A loop methionine, its greasy side chain a potential resting place for a helix, marks this binding site on GDP-fucose protein O-fucosyltransferase 1 from a protostome animal.

Target sequence: MNLQFTILVIFHFFPLHLSTDPNGYIAYCPCMGRFGNQADHFLGALGFSRGINRTLILPPWVEYKFGASRSIQVPFDTYFQVEPLQKYHRVVLMEEFMKDIAPTLWPPEKRVSFCYTTRGSSNGCNAKEGNPFGPFWDTFDVDFVSSQFYGPLHYDVHHSDVAFKWRQAYPSDEFPVLAFAGAPASFPVQPENKGLHKYLAWSDTVSNEADEFIKTKLPRGAFIALHLRNGLDWVRACEHIKSSPSLFAAPQCLGYRGEGGKATVDMCLPDARIVTKQVKRLARGVKDLAAVAVATDSNDMIPELSKALARMEVQVVRIEGSSPHVELAIMGRANFFIGNCISSFSAFVVRERSVRGLPFEFWAYPPPTKKTPSSHDEL

Starting minibinder, 64 residues long: DDDLFDDIEPNIELYIDQQVQRYRYYYGDNEEDLKEYRKELEDEFEELKKKSSAREIVIIILWI

The two are predicted to dock like this:
Amino acid sequence: MNLQFTILVIFHFFPLHLSTDPNGYIAYCPCMGRFGNQADHFLGALGFSRGINRTLILPPWVEYKFGASRSIQVPFDTYFQVEPLQKYHRVVLMEEFMKDIAPTLWPPEKRVSFCYTTRGSSNGCNAKEGNPFGPFWDTFDVDFVSSQFYGPLHYDVHHSDVAFKWRQAYPSDEFPVLAFAGAPASFPVQPENKGLHKYLAWSDTVSNEADEFIKTKLPRGAFIALHLRNGLDWVRACEHIKSSPSLFAAPQCLGYRGEGGKATVDMCLPDARIVTKQVKRLARGVKDLAAVAVATDSNDMIPELSKALARMEVQVVRIEGSSPHVELAIMGRANFFIGNCISSFSAFVVRERSVRGLPFEFWAYPPPTKKTPSSHDEL
Amino acid sequence: DDDLFDDIEPNIELYIDQQVQRYRYYYGDNEEDLKEYRKELEDEFEELKKKSSAREIVIIILWI
């Protein structure tokens, strides 16, 4: 009598992207601002996820289309390759996580939202309240059953024991996913995380379009890229630079404690005189300069720049691409870059250039290093 | 269009939380100092709401 007791061992023979992480996951909404802000937050979230040893779920980007009533979600790998990030830390696309991992590891009853303290219209994180918060999680049919307030924990895994405190407070067997209402990162990006930009590689689509623009729209030779921020909305924002300094973040050139001085109107909103003077000075020092290429939200100043550079054999052209990402990729490829210290869009280019050892400047930098307070001016 | 930002209180609260955490990083975690700093930010936003649209506030604090 042959009694076969077959113990069915379920082997999970999955490729790497199908394997679960017993240390758990981090999810977040990139719910602040546009791409520039979201990129700062991404680098911080990447550093934080390694610090607490959880796989980072790569969120889709949040985008706003003119005339639309809702924000949209664009897959992370539309703009960036995934594989380079894996050289730094474990990552998985949100789309893959929700399809292949969440059904087992993150069932509806384990879906808890995380925020520093209570927010929104009721007691809790209210992680789906408002735009773009609701639309982001709705894309994945995620609803939260409860909230966790993690204050006073913070994200600085470089200078504190906070990583240990996170693992102790929120063990992965109880909380398989830390789903943050907003990125577990500071804005602007913490200086210790800026170097993580070396793991951001443009997708082939973005890179190929940037290379095609340079090949077909620029003359042979070196080029200087400029980022000009001067749209009406930016003009209004710059009016607040002196009266509300706590609402403005320019640590990328002024330091995180303001060691480099205070932001000025000329740094925020350089006029054509400042722009043409600085470009002309730089142009004299760039070997084999053939072009100045301008990305902007409004006034490209091409007439003024062309006049200022008329004695040189230099073309002045507008940077154009199918997306802002292509424009960033073009500016990152330039021989020299001048950007806006106040702008997170410029900050992206500066970080990319910094990790590659490529030169850059900021408009009207440095600001005056001394205040000249007098009882007359202050009073 | 202003409809995208009809209710910006969650956006303001997220920004304030992140600034309080940044303050802690640079200036320490004294509870009274953190409460005072949060209050200062809240008061600044209440003043800003009196003279600015929701879209303008989002632009000022975040990116644009």

All structures and outcomes here are computed, so every statement about binding is a prediction rather than a measurement. Each step makes one or more swaps in the template, the best design so far, and is judged against it.

## Step 1: Q21R

Binder Q21, in helix 1, rests against target Y116, H154 and Y155, so what happens with Q21R?

The design ranks worse, and the template stays. No reliable bound arrangement emerges, so it is only a guess that arginine is too long or too charged for these rings.

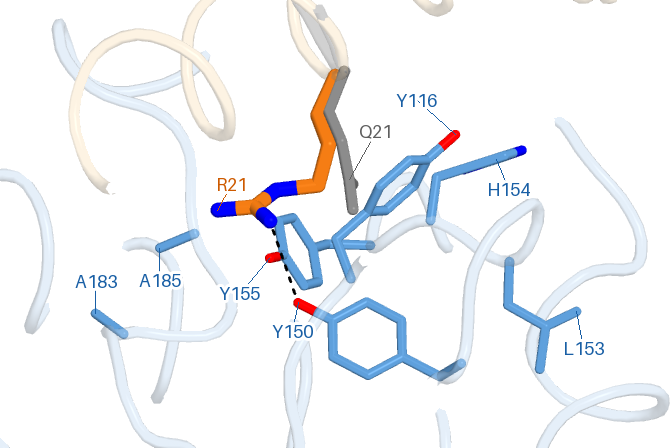
Q21R is shown near target Y116, H154 and Y155, with the old side chain gray, the new one orange and target residues blue. The close-ups each come from a single predicted structure, whose polar contacts are dashed; the text counts only contacts that most of the models share.

## Step 2: I61Y

What does I61Y do in helix 3, where the isoleucine only grazes target L247?

It is predicted to boost binding and enters the template. Y61 lies against target H240 and hydrogen-bonds to it. That bond, impossible for an isoleucine side chain, may outweigh those lost at binder Q19 and E44.

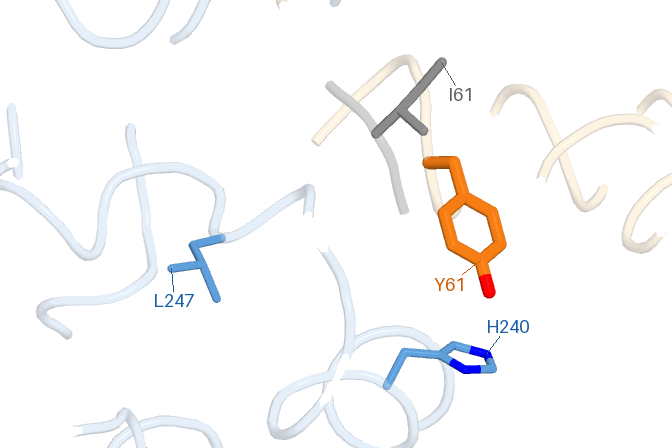
I61Y is shown with target H240 and L247.

## Step 3: I60M

Neighboring binder I60 sits against target R236 and A237, so how does I60M fare?

It ranks worse and is dropped. M60 keeps R236 but loses A237, suggesting that branched isoleucine covers this target helix better than flexible methionine.

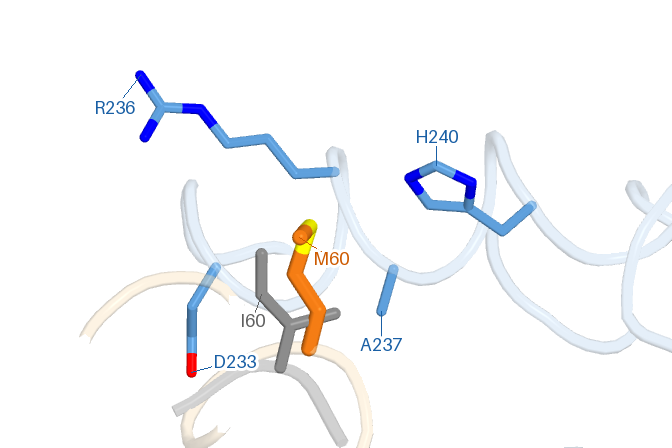
I60M appears beside target R236 and A237.

## Step 4: Q18D, E56P, I60V

Binder Q18, in helix 1, touches target M32 and hydrogen-bonds to H41 and the backbone of A183 and A185. In helix 3, E56 forms a salt bridge with target R236, while I60 touches R236 and A237. What comes of Q18D, E56P and I60V together?

The design ranks far worse and is discarded. It has no dependable placement on the target. Aspartate and valine shorten their side chains, while proline removes a charge and may disturb the helix, so any of them could be responsible.

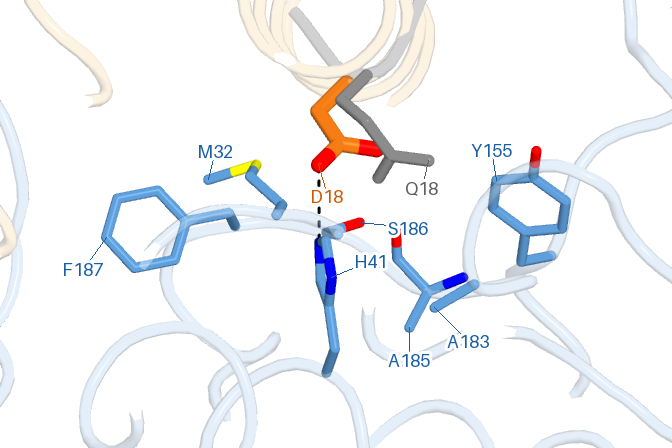
Q18D is drawn with target M32, H41, A183 and A185.

## Step 5: D3L, Y25R, L62A

Binder loop residue D3 touches target S69, and L62 in helix 3 brushes target M32, G33 and N37. Y25 in helix 1 meets target D156, H159 and Q190 and hydrogen-bonds to E192. How do D3L, Y25R and L62A compare?

They are predicted to diminish binding, so none is kept. R25 forms salt bridges with D156 and E192, and A62's backbone bonds to N37, but L3 has no lasting partner. The binder also shifts, shedding contacts at its L4, P10 and N11, which may offset the new charge pairs.

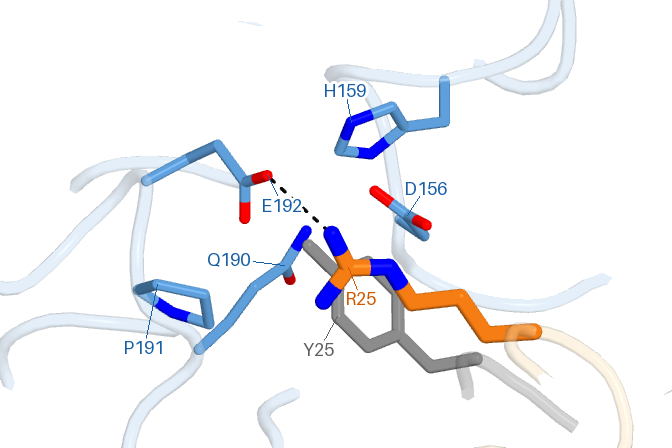
Y25R appears with target D156, H159, Q190 and E192.

## Step 6: S52Y

Binder S52 lies in a loop without a steady target partner, so what does S52Y bring?

The ranking is essentially unchanged, and the template stands. Y52 hydrogen-bonds to target H240, but perhaps that bond does little more than replace one to water.

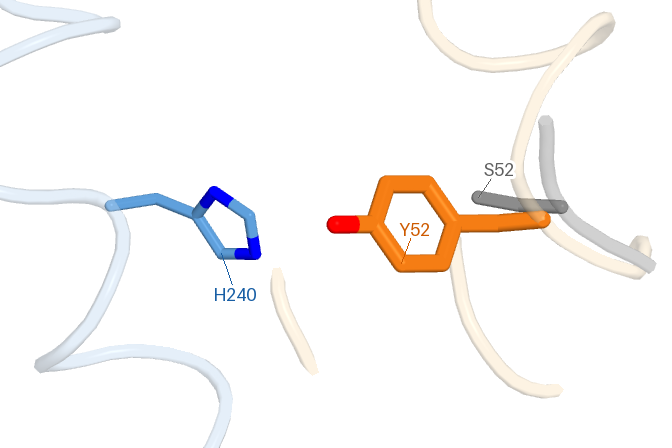
S52Y is shown beside target H240.

## Step 7: Y25K

What does Y25K do alone, replacing the ring that meets target D156, H159, Q190 and E192?

This swap ranks worse and is left behind. K25 bonds to Q190 and forms a salt bridge with E192, but leaves D156 and H159. Together with the arginine result, this suggests that long, positive side chains fit poorly here despite the nearby acids.

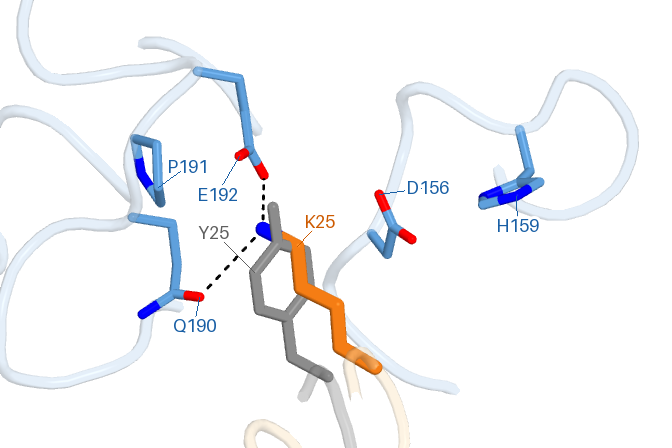
Y25K is drawn among target D156, H159, Q190 and E192.

## Step 8: Q21N, Y26E, I60M

Binder Q21 touches target Y116 and Y155, and binder I60 touches target R236 and A237. Y26, in helix 1, leans on target Y256 and bonds through its backbone to R257. What follows from Q21N, Y26E and I60M?

Predicted binding diminishes, and the template holds. N21 trades Y116 for a hydrogen bond to target S186, E26 keeps only Y256, and M60 keeps only A237. I60M is unfavorable alone, so the others' effects remain unclear.

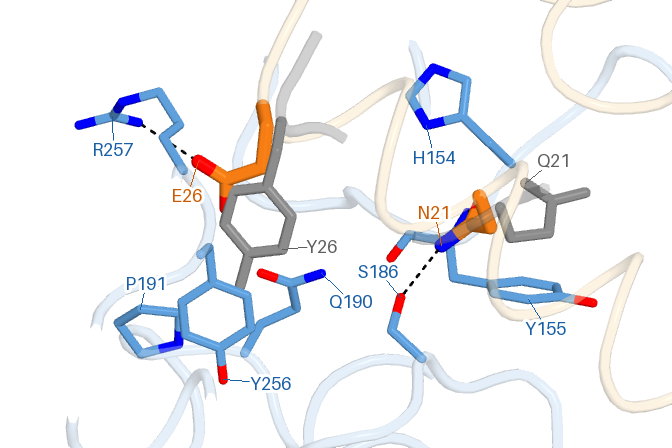
Y26E and Q21N appear with target Y155, S186, Y256 and R257.

## Step 9: Q18E, R24Q, S52Y

Binder Q18 bonds to target H41 and nearby backbone, while S52 lacks a steady partner. R24, in helix 1, bonds to target Y116 and touches H154. Where do Q18E, R24Q and S52Y lead?

The design ranks better and becomes the template. E18 keeps the H41 bond, touches target S186 and moves its backbone partner to target F187. Q24 retains arginine's partners and adds a bond to the backbone of target P152, while Y52 skims H240. Since S52Y alone is neutral, the helix 1 swaps may supply the gain, though neither is isolated.

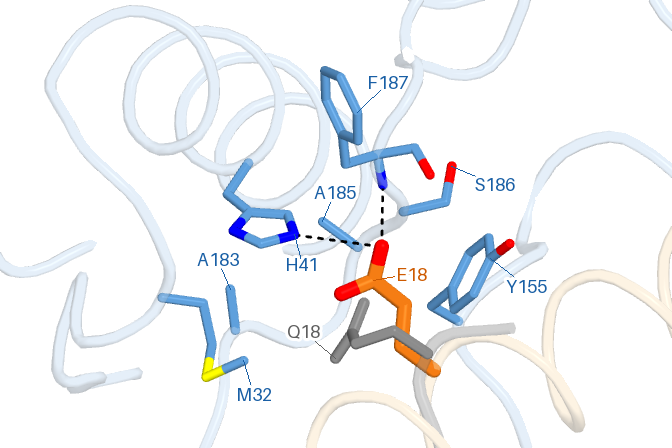
Q18E is shown with target H41, S186 and F187.

## Step 10: N11F

Binder N11, in helix 1, now lies against target M32 and F133, so what is the effect of N11F?

The swap is predicted to boost binding and is carried forward. F11 keeps both partners and adds target P132. A nonpolar ring probably suits this greasy patch better than an amide does.

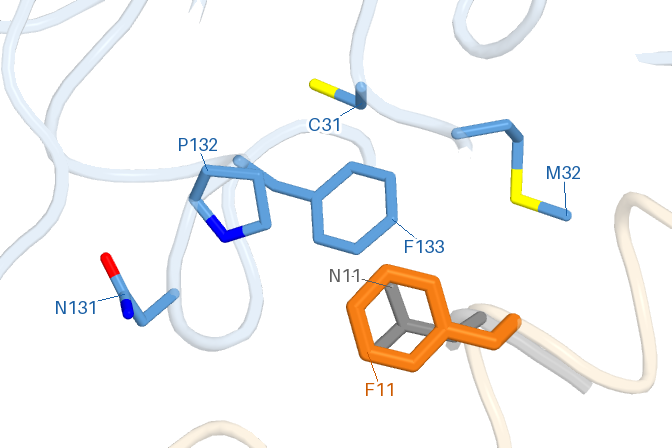
N11F appears beside target M32, P132 and F133.

## Step 11: D7E

What does D7E change in the binder loop, where the aspartate sits near negatively charged target E129?

The design ranks about level, and the swap is not adopted. E7 is still an acid near an acid, so any repulsion presumably persists.

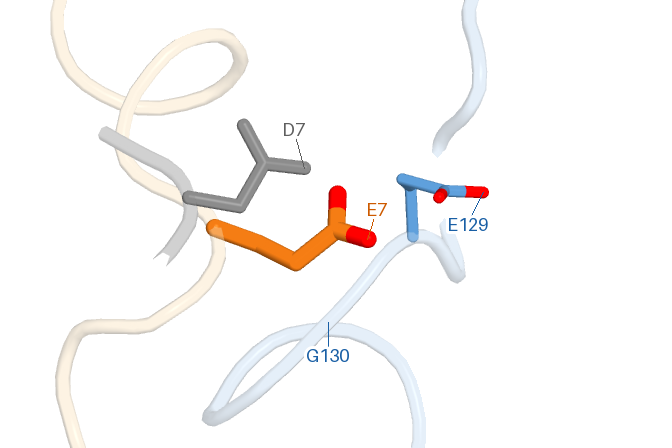
D7E is drawn near target E129 and G130.

## Step 12: L14D, V20M, Q21Y

In helix 1, L14 nestles among target M32, R119, F133, A181 and G182, and V20 touches target Y116. Binder Q21 meets target Y116, H154 and Y155 and bonds to Y150. How do L14D, V20M and Q21Y fare?

They rank far worse and are rejected. D14 touches M32 and forms a salt bridge with R119, but loses its other partners. M20 and Y21 both leave Y116, although Y21 reaches target D156, S186 and Q190. Placing a charge in leucine's largely nonpolar niche is a plausible cause, but it is not tested alone.

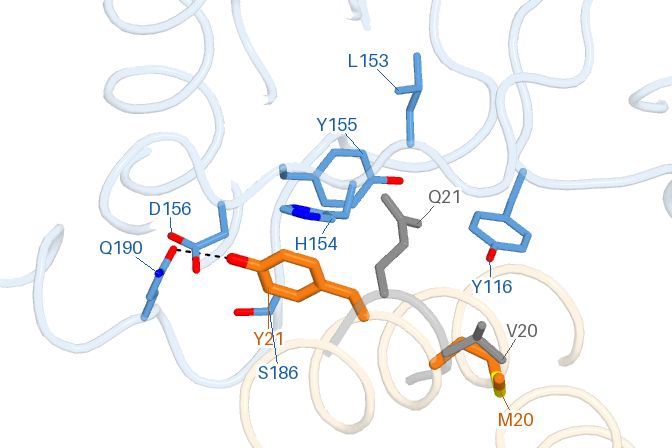
Q21Y and V20M appear with target Y116, H154, Y155 and Q190.

## Step 13: E13K, Q21S, R38V

Binder E13, in helix 1, forms a salt bridge with target R119 and bonds to the backbone of G120. Binder Q21 sits among the same target rings, and R38 in helix 2 grazes target Y116 and T117. What results from E13K, Q21S and R38V?

Predicted binding diminishes sharply, leaving the template in place. K13 touches target C115 and bonds to the backbone of T117, but puts a positive charge against R119. S21 retains only target Y155, V38 brushes R119, and binder L14 loses target M32 and R119. Charge reversal and an underfilled position 21 may both contribute.

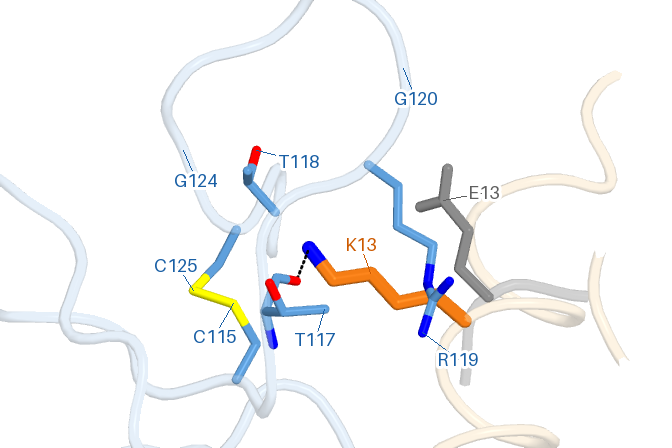
E13K is shown with target C115, T117, R119 and G120.

## Step 14: D2Y, Y25N, I64K

Binder D2 has no lasting partner, and Y25 meets target D156, H159 and E192. The binder's terminal I64 rests on target W234 and F248, its backbone bonding to S344. What do D2Y, Y25N and I64K do?

The ranking hardly moves, and the template is retained. Y2 reaches target S69, and N25 touches D156 and bonds to target H154 and Y155. K64 exchanges W234 for target F187. Gains and losses may cancel, or each may be small.

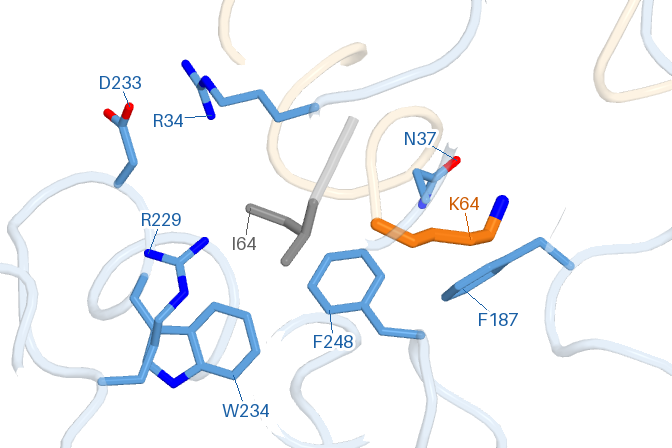
I64K appears among target F187, W234 and F248.

## What the target wants

The best design comes from step 10 and carries N11F, Q18E, R24Q, S52Y and I61Y. It ranks far better than the start, with a confidently predicted interface.

Final sequence: DDDLFDDIEPFIELYIDEQVQRYQYYYGDNEEDLKEYRKELEDEFEELKKKYSAREIVIIYLWI

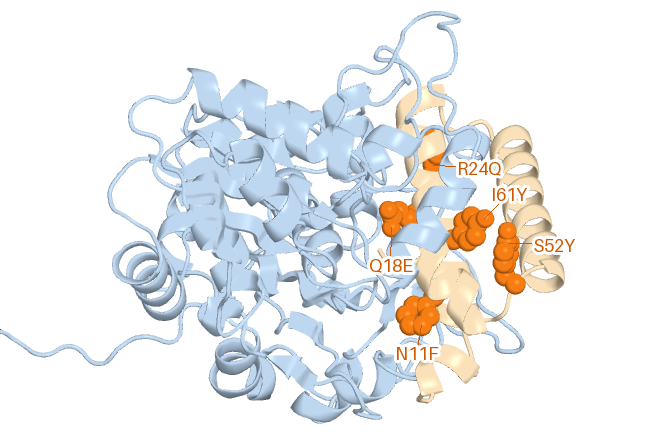
The whole final complex shows the target in pale blue and the binder in pale orange, with side chains changed from the start as orange spheres.

On binder helix 1, the predictions favor nonpolar F11 and L14 against target M32 and F133, an acid at 13 facing target R119, and glutamine at 21 among the target's rings. They also favor binder E18 and Q24, which bond to target backbone, and an uncharged polar residue such as tyrosine at 25. Support for positions 13, 14, 18 and 24 comes only from combined swaps.

On helix 3, they favor isoleucine at 60 and tyrosine at 61 beside target H240, with weaker evidence for keeping E56 paired with target R236.

The predictions argue against arginine at 21, lysine at 25 and methionine at 60, and less certainly against aspartate at 14 or 18, lysine at 13 and proline at 56. A new salt bridge or hydrogen bond does not by itself ensure better predicted binding.